# Minibinder design against archaeal ribosomal protein uL24

The target was the large ribosomal subunit protein uL24, from Archaea.

Target sequence: MKSKKPKKQRKSQAKKPLHQRKRLVSAHLSKELMESLKRRSIPVRKGDSVKIMRGSFKGKSGKVVKVDLRKASVYIEKITRKKTDGSEVLVPINASNLLVTALDKSDERRLKGTR

Starting minibinder sequence: SPDAKIDQVFDTYHEIVARGASEDDLRRLDRHFYAAVERAEEIADKGASPERRRELGEDYEAFMAVAREILAKLDQ

The two are predicted to dock like this:
């Protein structure tokens, strides 16, 4: 009698851990940047300059001070609200509401790693 | 309203880019997207006069006409 065994190689496709697939928070580039960099969007980083195009803060600009990858949110310098105790906290802004107007230049691979 | 039109322009543009429309389609759409963005910037800076609202409406309709064509191709 011959036995048949399931092949283990069907299980061998390694599952990628969630932390290997970087979650990115991308915003569209201004027309000038889009034309010069030949891309329509870029992952937002601390230090980038952005303009808010939608929402309560539309028309305002500032530097990115923090990016929250889990909420897909961007925190922008001086874009705050007051709490009931009078302190100010940065307001999370959805990256889809932003245009990037200037890039932080601290990582040159940022521009060469994609088309 | 102007805010609703800009919201739809941004949401539709994000969808089309994410779905990987062709470069030729994206170049056509870019012109209309950034025309609407420039109009929205004028409104944010100078206010929503009746003329600016009408001009945004025209930019919005031009954008949406191209966007619907591209979305129909992506749905195939």

All structures and binding effects here were predicted by a model, so experiments might show something different.

## D30P + E38Q

The first design combined D30P + E38Q in the binder's second helix and was far less likely to bind than the starting sequence, by the model. Binder Asp30 had rested against target Met34 and Arg40, forming a salt bridge with the arginine, while binder Glu38 had only grazed target Lys31. After the swaps, the model could not place the binder reliably. Proline carries no charge and tends to distort helices, which made it the likelier culprit, although this design could not separate the two changes.

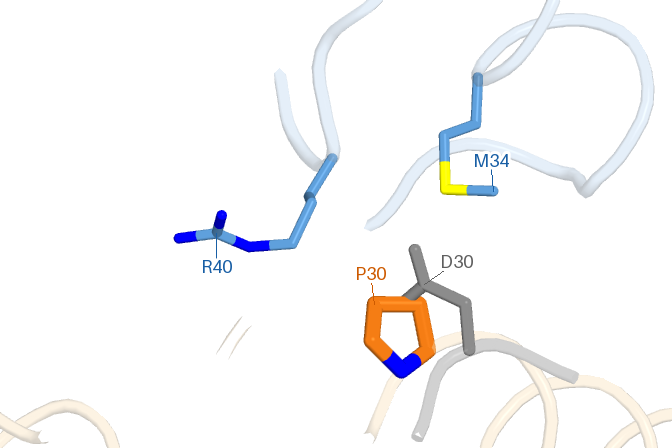
D30P beside target Met34 and Arg40, with the old side chain in gray, the new one in orange and the target's residues in blue. Here and below, any dashes link polar atoms that lie close in one sampled model; the text counts only contacts that most of the models share.

## D30P

Made alone in the starting sequence, D30P was predicted to destabilize the complex severely. Again no dependable binding arrangement emerged, so the proline was enough to cause a large loss without E38Q. The cause could have been the missing salt bridge to target Arg40, a disturbed second helix (proline has no backbone NH to donate to a helical hydrogen bond), or both.

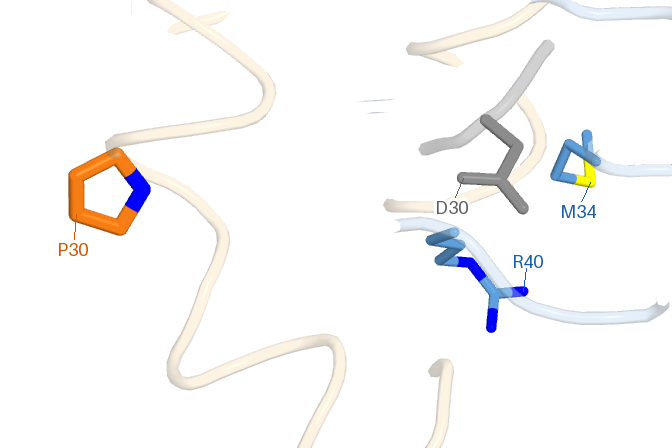
D30P overlaid on the earlier design's pose, with target Met34 and Arg40.

## D30E + E38D

The pair D30E + E38D gave a much poorer predicted binder, and the starting sequence remained the running best. Both swaps preserved the negative charge, lengthening the side chain that faced target Met34 and Arg40 and shortening the one near target Lys31. Even so, the binder's position on the target became uncertain. Charge alone was evidently insufficient, and side-chain length probably mattered at one or both sites.

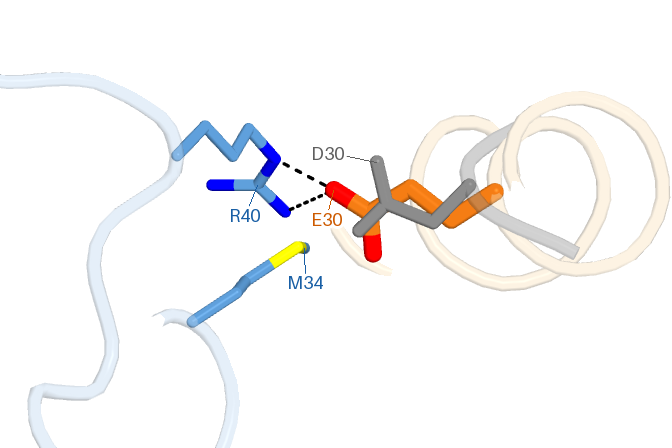
The D30E swap with target Met34 and Arg40.

## V17I

With V17I in the first helix, the design was more likely to bind, by the model, and became the running best. Binder Val17 had made only glancing contact with target Arg40, whereas Ile17 lightly reached both Arg40 and target His28. Isoleucine keeps valine's branched, nonpolar character and adds one carbon, which may have helped fill the space between those target side chains.

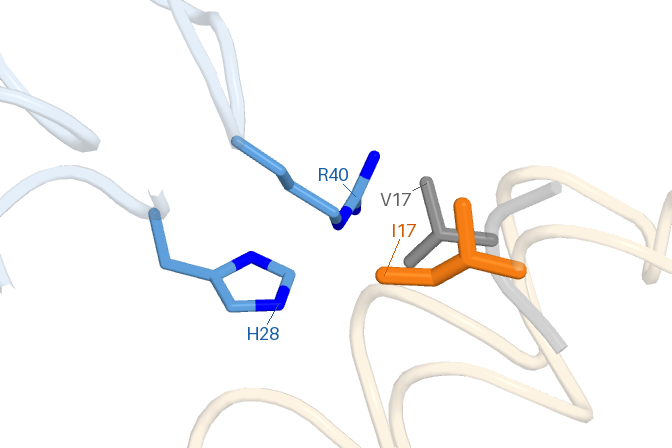
The V17I swap with target His28 and Arg40.

## L26Q

L26Q, made on the design carrying Ile17, was predicted to destabilize the complex greatly and was dropped. Leu26, in the binder's second helix, had lain against target Arg40, and with glutamine there the model found no trustworthy placement. Arginine has a hydrocarbon stem as well as a charged tip. A leucine can shelter that stem, a job for which a polar amide was probably ill suited.

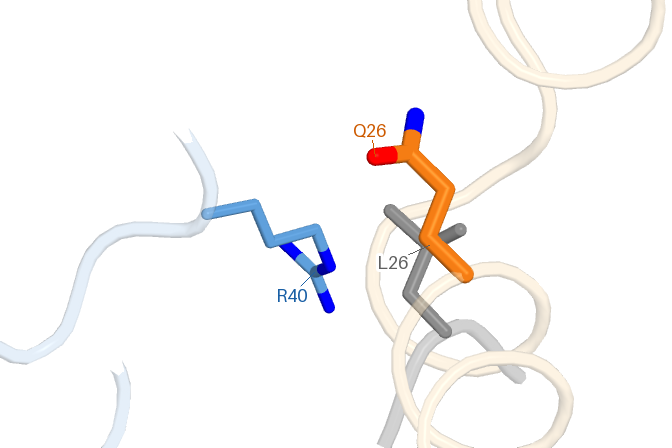
The L26Q swap next to target Arg40.

## F10H

The model judged F10H far less likely to bind than the running best. Phe10 had projected from the binder's first helix onto target Met53 and Arg54, and the histidine version could not be docked with confidence. Histidine keeps a flat ring but is smaller and more polar, so it probably made a poor cover for the methionine and the arginine's stem.

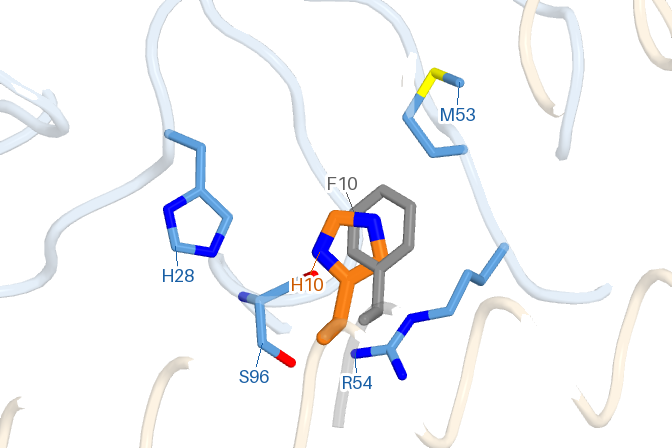
The F10H swap among target His28, Met53, Arg54 and Ser96.

## D3Y + F10M

Two swaps in the first helix, D3Y + F10M, produced a much poorer predicted binder. They removed both the carboxylate of binder Asp3, which had paired with target Lys58, and the ring that had covered target Met53 and Arg54. The resulting complex was too uncertain for new contacts to be read. Methionine is nonpolar but more flexible than phenylalanine; whether it could have served alone remained open, since either swap might have done the damage.

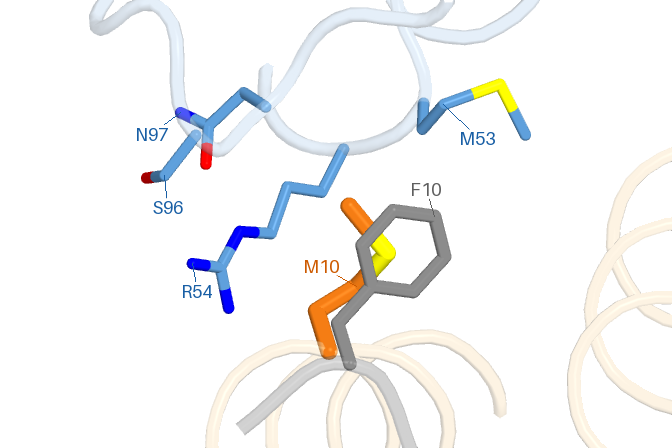
The F10M swap with target Met53, Arg54, Ser96 and Asn97.

## E23D

E23D left the design less likely to bind, by the model, so the glutamate stayed. Glu23, in the binder's second helix, had formed a salt bridge with target Arg40, but Asp23 only brushed that residue. Aspartate offers the same charge on a side chain one carbon shorter, and it apparently lacked the reach to keep the pairing.

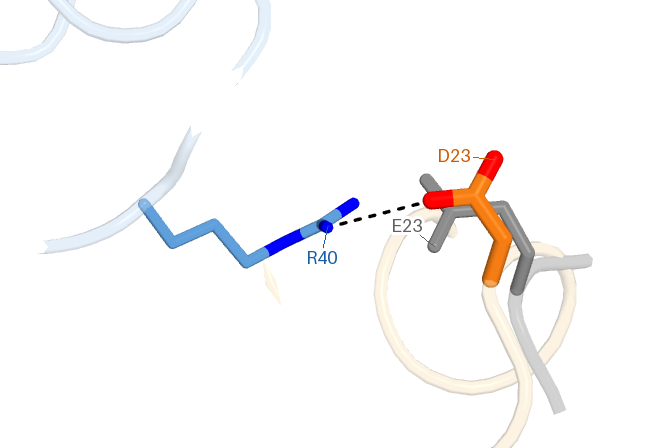
The E23D swap next to target Arg40.

## F10S

A large destabilization of the complex was predicted for F10S. Serine offered little to replace the ring's contact with target Met53 and Arg54, and the model no longer settled on a credible binding position. Together with the histidine result, this suggested that binder position 10 needed a large nonpolar surface. Phe10 was retained.

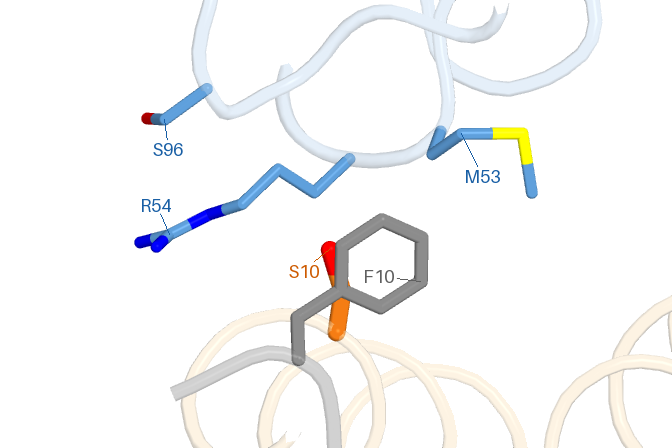
The F10S swap with target Met53, Arg54 and Ser96.

## R68N

R68N, in the binder's third helix, yielded a poorer predicted binder and was not kept. Neither Arg68 nor Asn68 made lasting contact with the target, so the contacts did not explain the result. Asparagine is less favorable in helices than arginine, which made an effect on the binder's own fold one possibility.

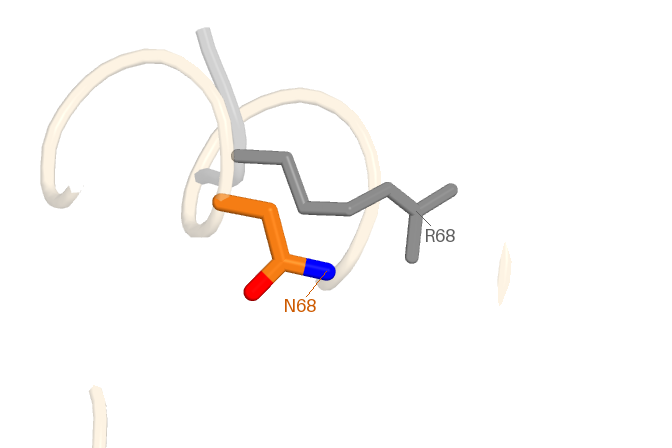
The R68N swap, with no target residue near enough to be drawn.

## V37A + A44F

Together, V37A + A44F in the second helix were predicted to stabilize the complex, and both joined Ile17 in the running best. Binder Val37 had been in light contact with target Met53 and Leu99, and Ala37 kept only the touch on Met53. Binder Ala44 had just reached target Gly59, whereas Phe44 sat against target Met53, Lys58 and Gly59.

Glycine's lack of a side chain can leave room for a ring to lie close to the backbone, here flanked by a methionine and a lysine. That added packing was a plausible source of the gain, but neither swap was tested alone.

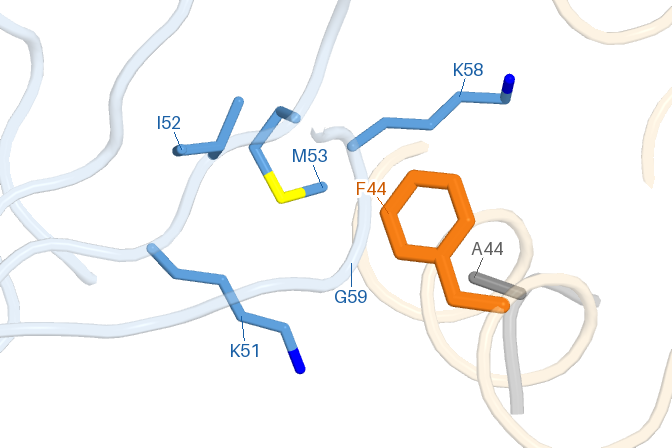
The A44F swap with target Lys51, Ile52, Met53, Lys58 and Gly59.

## E23G

On the new running best, E23G made binding far less likely, by the model. The salt bridge from binder Glu23 to target Arg40 disappeared, and Gly23 held no persistent contact. Binder Ile6 also came away from target Arg54, so the effect extended along the interface. Glycine may have loosened the helix as well as removing the charge, which would fit a larger penalty than aspartate had brought.

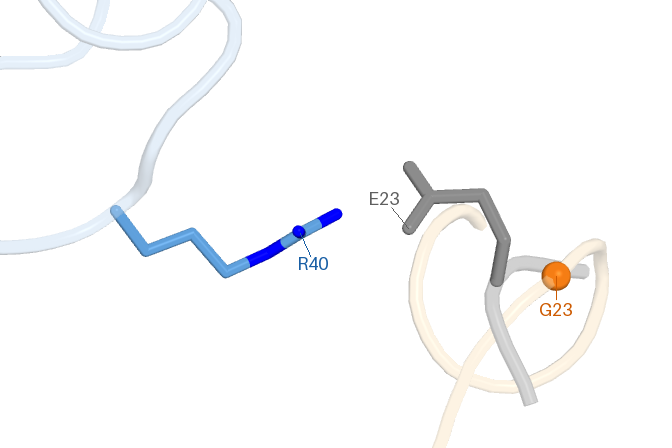
The E23G swap next to target Arg40.

## D3Q

The D3Q design was a poorer predicted binder than the running best. Binder Gln3 still lay against target Lys58, as Asp3 had, but a hydrogen bond took the place of the salt bridge. Since the contact survived while the charge did not, the lysine appeared to prefer an acidic partner to a neutral amide.

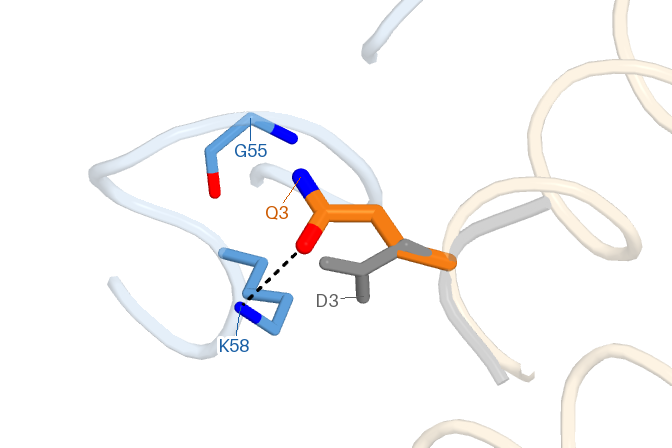
The D3Q swap with target Gly55 and Lys58.

## D30E

Tried by itself, D30E was predicted to destabilize the complex sharply and was discarded. Binder Glu30 kept the salt bridge to target Arg40 but lost the close packing that Asp30 had made with target Met34 and Arg40. Binder Ile6 again lost its contact with target Arg54. Position 30 seemed to need the snug fit of the shorter acid, the reverse of position 23, although both faced the same arginine.

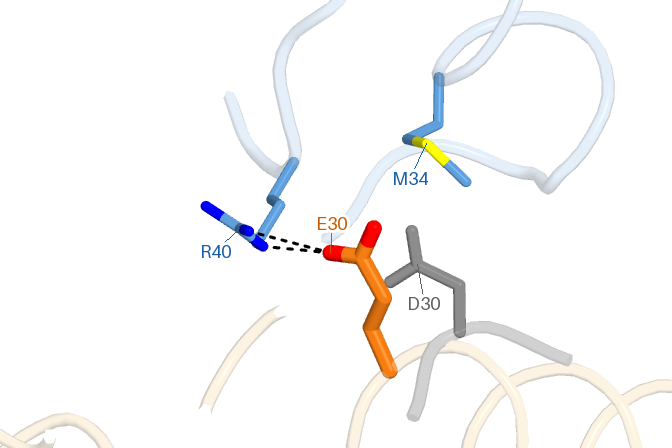
The D30E swap beside target Met34 and Arg40.

## I17V

I17V restored the starting residue and gave a much poorer predicted binder. In the running best, binder Ile17 had by then settled against target Arg40, whereas Val17 only skimmed target His28. The contact between binder Ile6 and target Arg54 was lost too. Swaps in both directions thus favored isoleucine, probably for its extra reach, and it stayed.

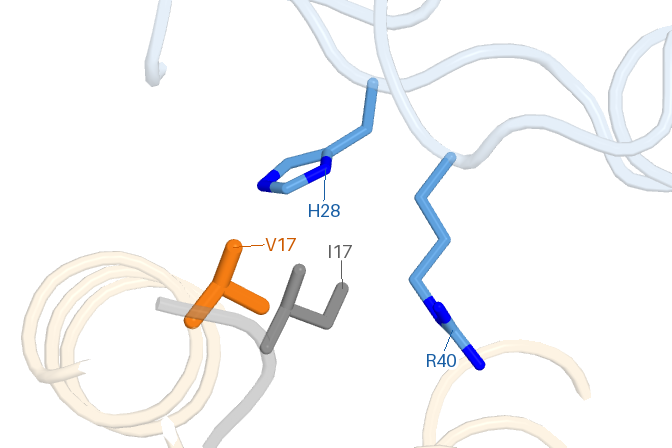
The I17V swap with target His28 and Arg40.

## H14D

With H14D in the first helix, the design was more likely to bind, by the model, and took over as the running best. Binder His14 had hydrogen-bonded to target His28 in the starting complex, but by this stage it merely leaned on that residue. Asp14 formed a hydrogen bond to His28 again. A carboxylate is a good acceptor for a histidine ring's NH, which may explain why it served better than a second histidine.

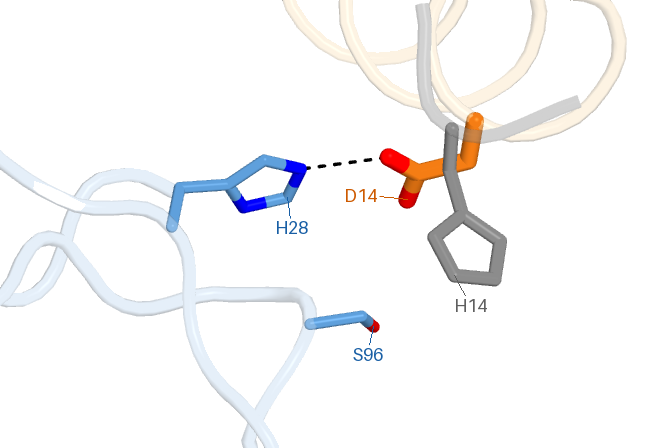
The H14D swap with target His28 and Ser96.

## D59A

D59A left predicted binding essentially unchanged and was not carried forward. Position 59 lay in the binder's third helix, where neither aspartate nor alanine engaged the target consistently. Elsewhere, binder Asp7 gained packing against target Arg54, but that brought no evident benefit.

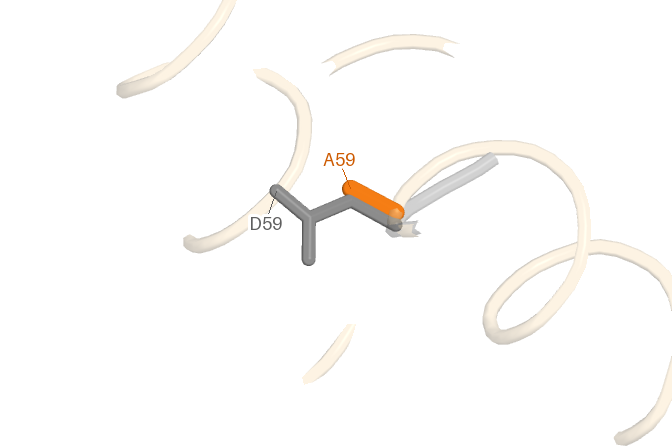
The D59A swap, with no target residue within drawing range.

## A40M + F44L

The second-helix pair A40M + F44L was predicted to destabilize the complex strongly, and the running best stood. Binder Met40 pressed against target Met53, which Ala40 had only grazed. Binder Leu44, however, kept just a faint contact with target Gly59, where Phe44 had covered Met53, Lys58 and Gly59.

The binder also shifted on the target. Its Asp7 and Glu41 lost their salt bridges to target Arg54 and Lys51, respectively, and its Tyr34 left target Ser30. Loss of the ring, crowding by the new methionine or both could have driven the shift.

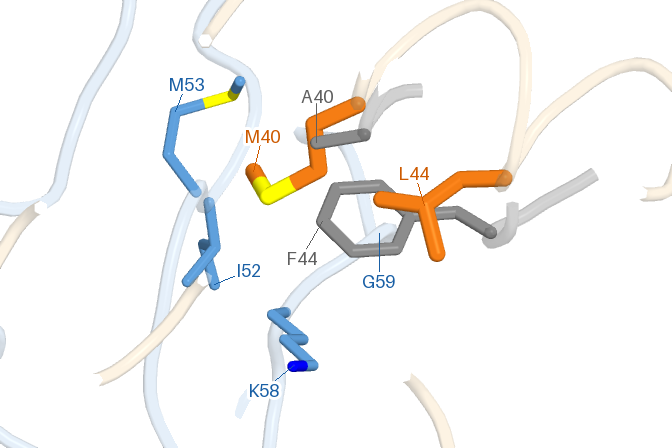
The F44L and A40M swaps with target Ile52, Met53, Lys58 and Gly59.

## V17I + V37A + A44F + H14D

The best design overall carried V17I + V37A + A44F + H14D. It was a far better predicted binder than the starting sequence, and the model was confident in its interface.

Final sequence: SPDAKIDQVFDTYDEIIARGASEDDLRRLDRHFYAAAERAEEIFDKGASPERRRELGEDYEAFMAVAREILAKLDQ

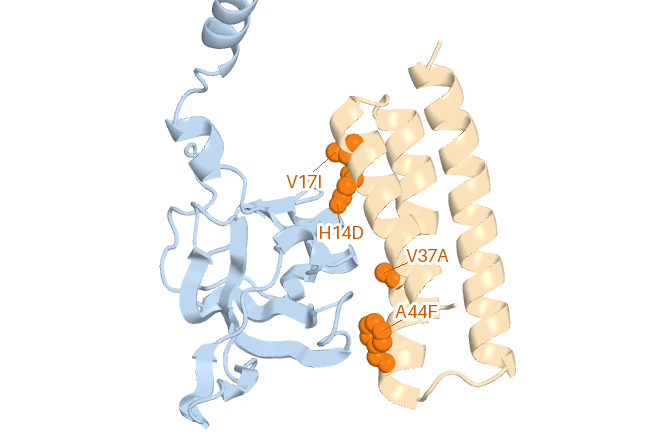
The whole final complex, with the target in pale blue, the binder in pale orange and the side chains that differ from the start as orange spheres.

## What the predictions favored against uL24

The modelled interface was carried by the binder's first two helices. Around target Arg40, the predictions favored two acids of particular lengths, the longer Glu23 and the shorter Asp30, supported by the nonpolar Ile17 and Leu26. Around target Met53, they favored aromatic cover: binder Phe10 also reached target His28 and Arg54, and binder Phe44 extended to target Lys58 and Gly59. The evidence for Phe44, like that for the small Ala37, came only from paired swaps.

Acids were also preferred at binder position 3, opposite target Lys58, and at position 14, opposite target His28. Several other contacts appeared in the final model but were never tested by a swap. Binder Asp7 and Asp11 paired with target Arg54 while binder Ile6 rested on it, and binder Glu41 paired with target Lys51. Binder Tyr34 hydrogen-bonded to the backbone of target Leu29 and lay against target Ser30, Lys31 and Met34.

The predictions argued against proline at binder position 30, glycine at 23, smaller polar residues at 10, valine at 17 and glutamine at 3 or 26. They also disfavored exchanging aspartate and glutamate around target Arg40, and R68N showed that a position away from the interface could still carry a cost. Overall, they favored acids sized to meet the target's basic side chains, with substantial nonpolar residues fitted closely beside them.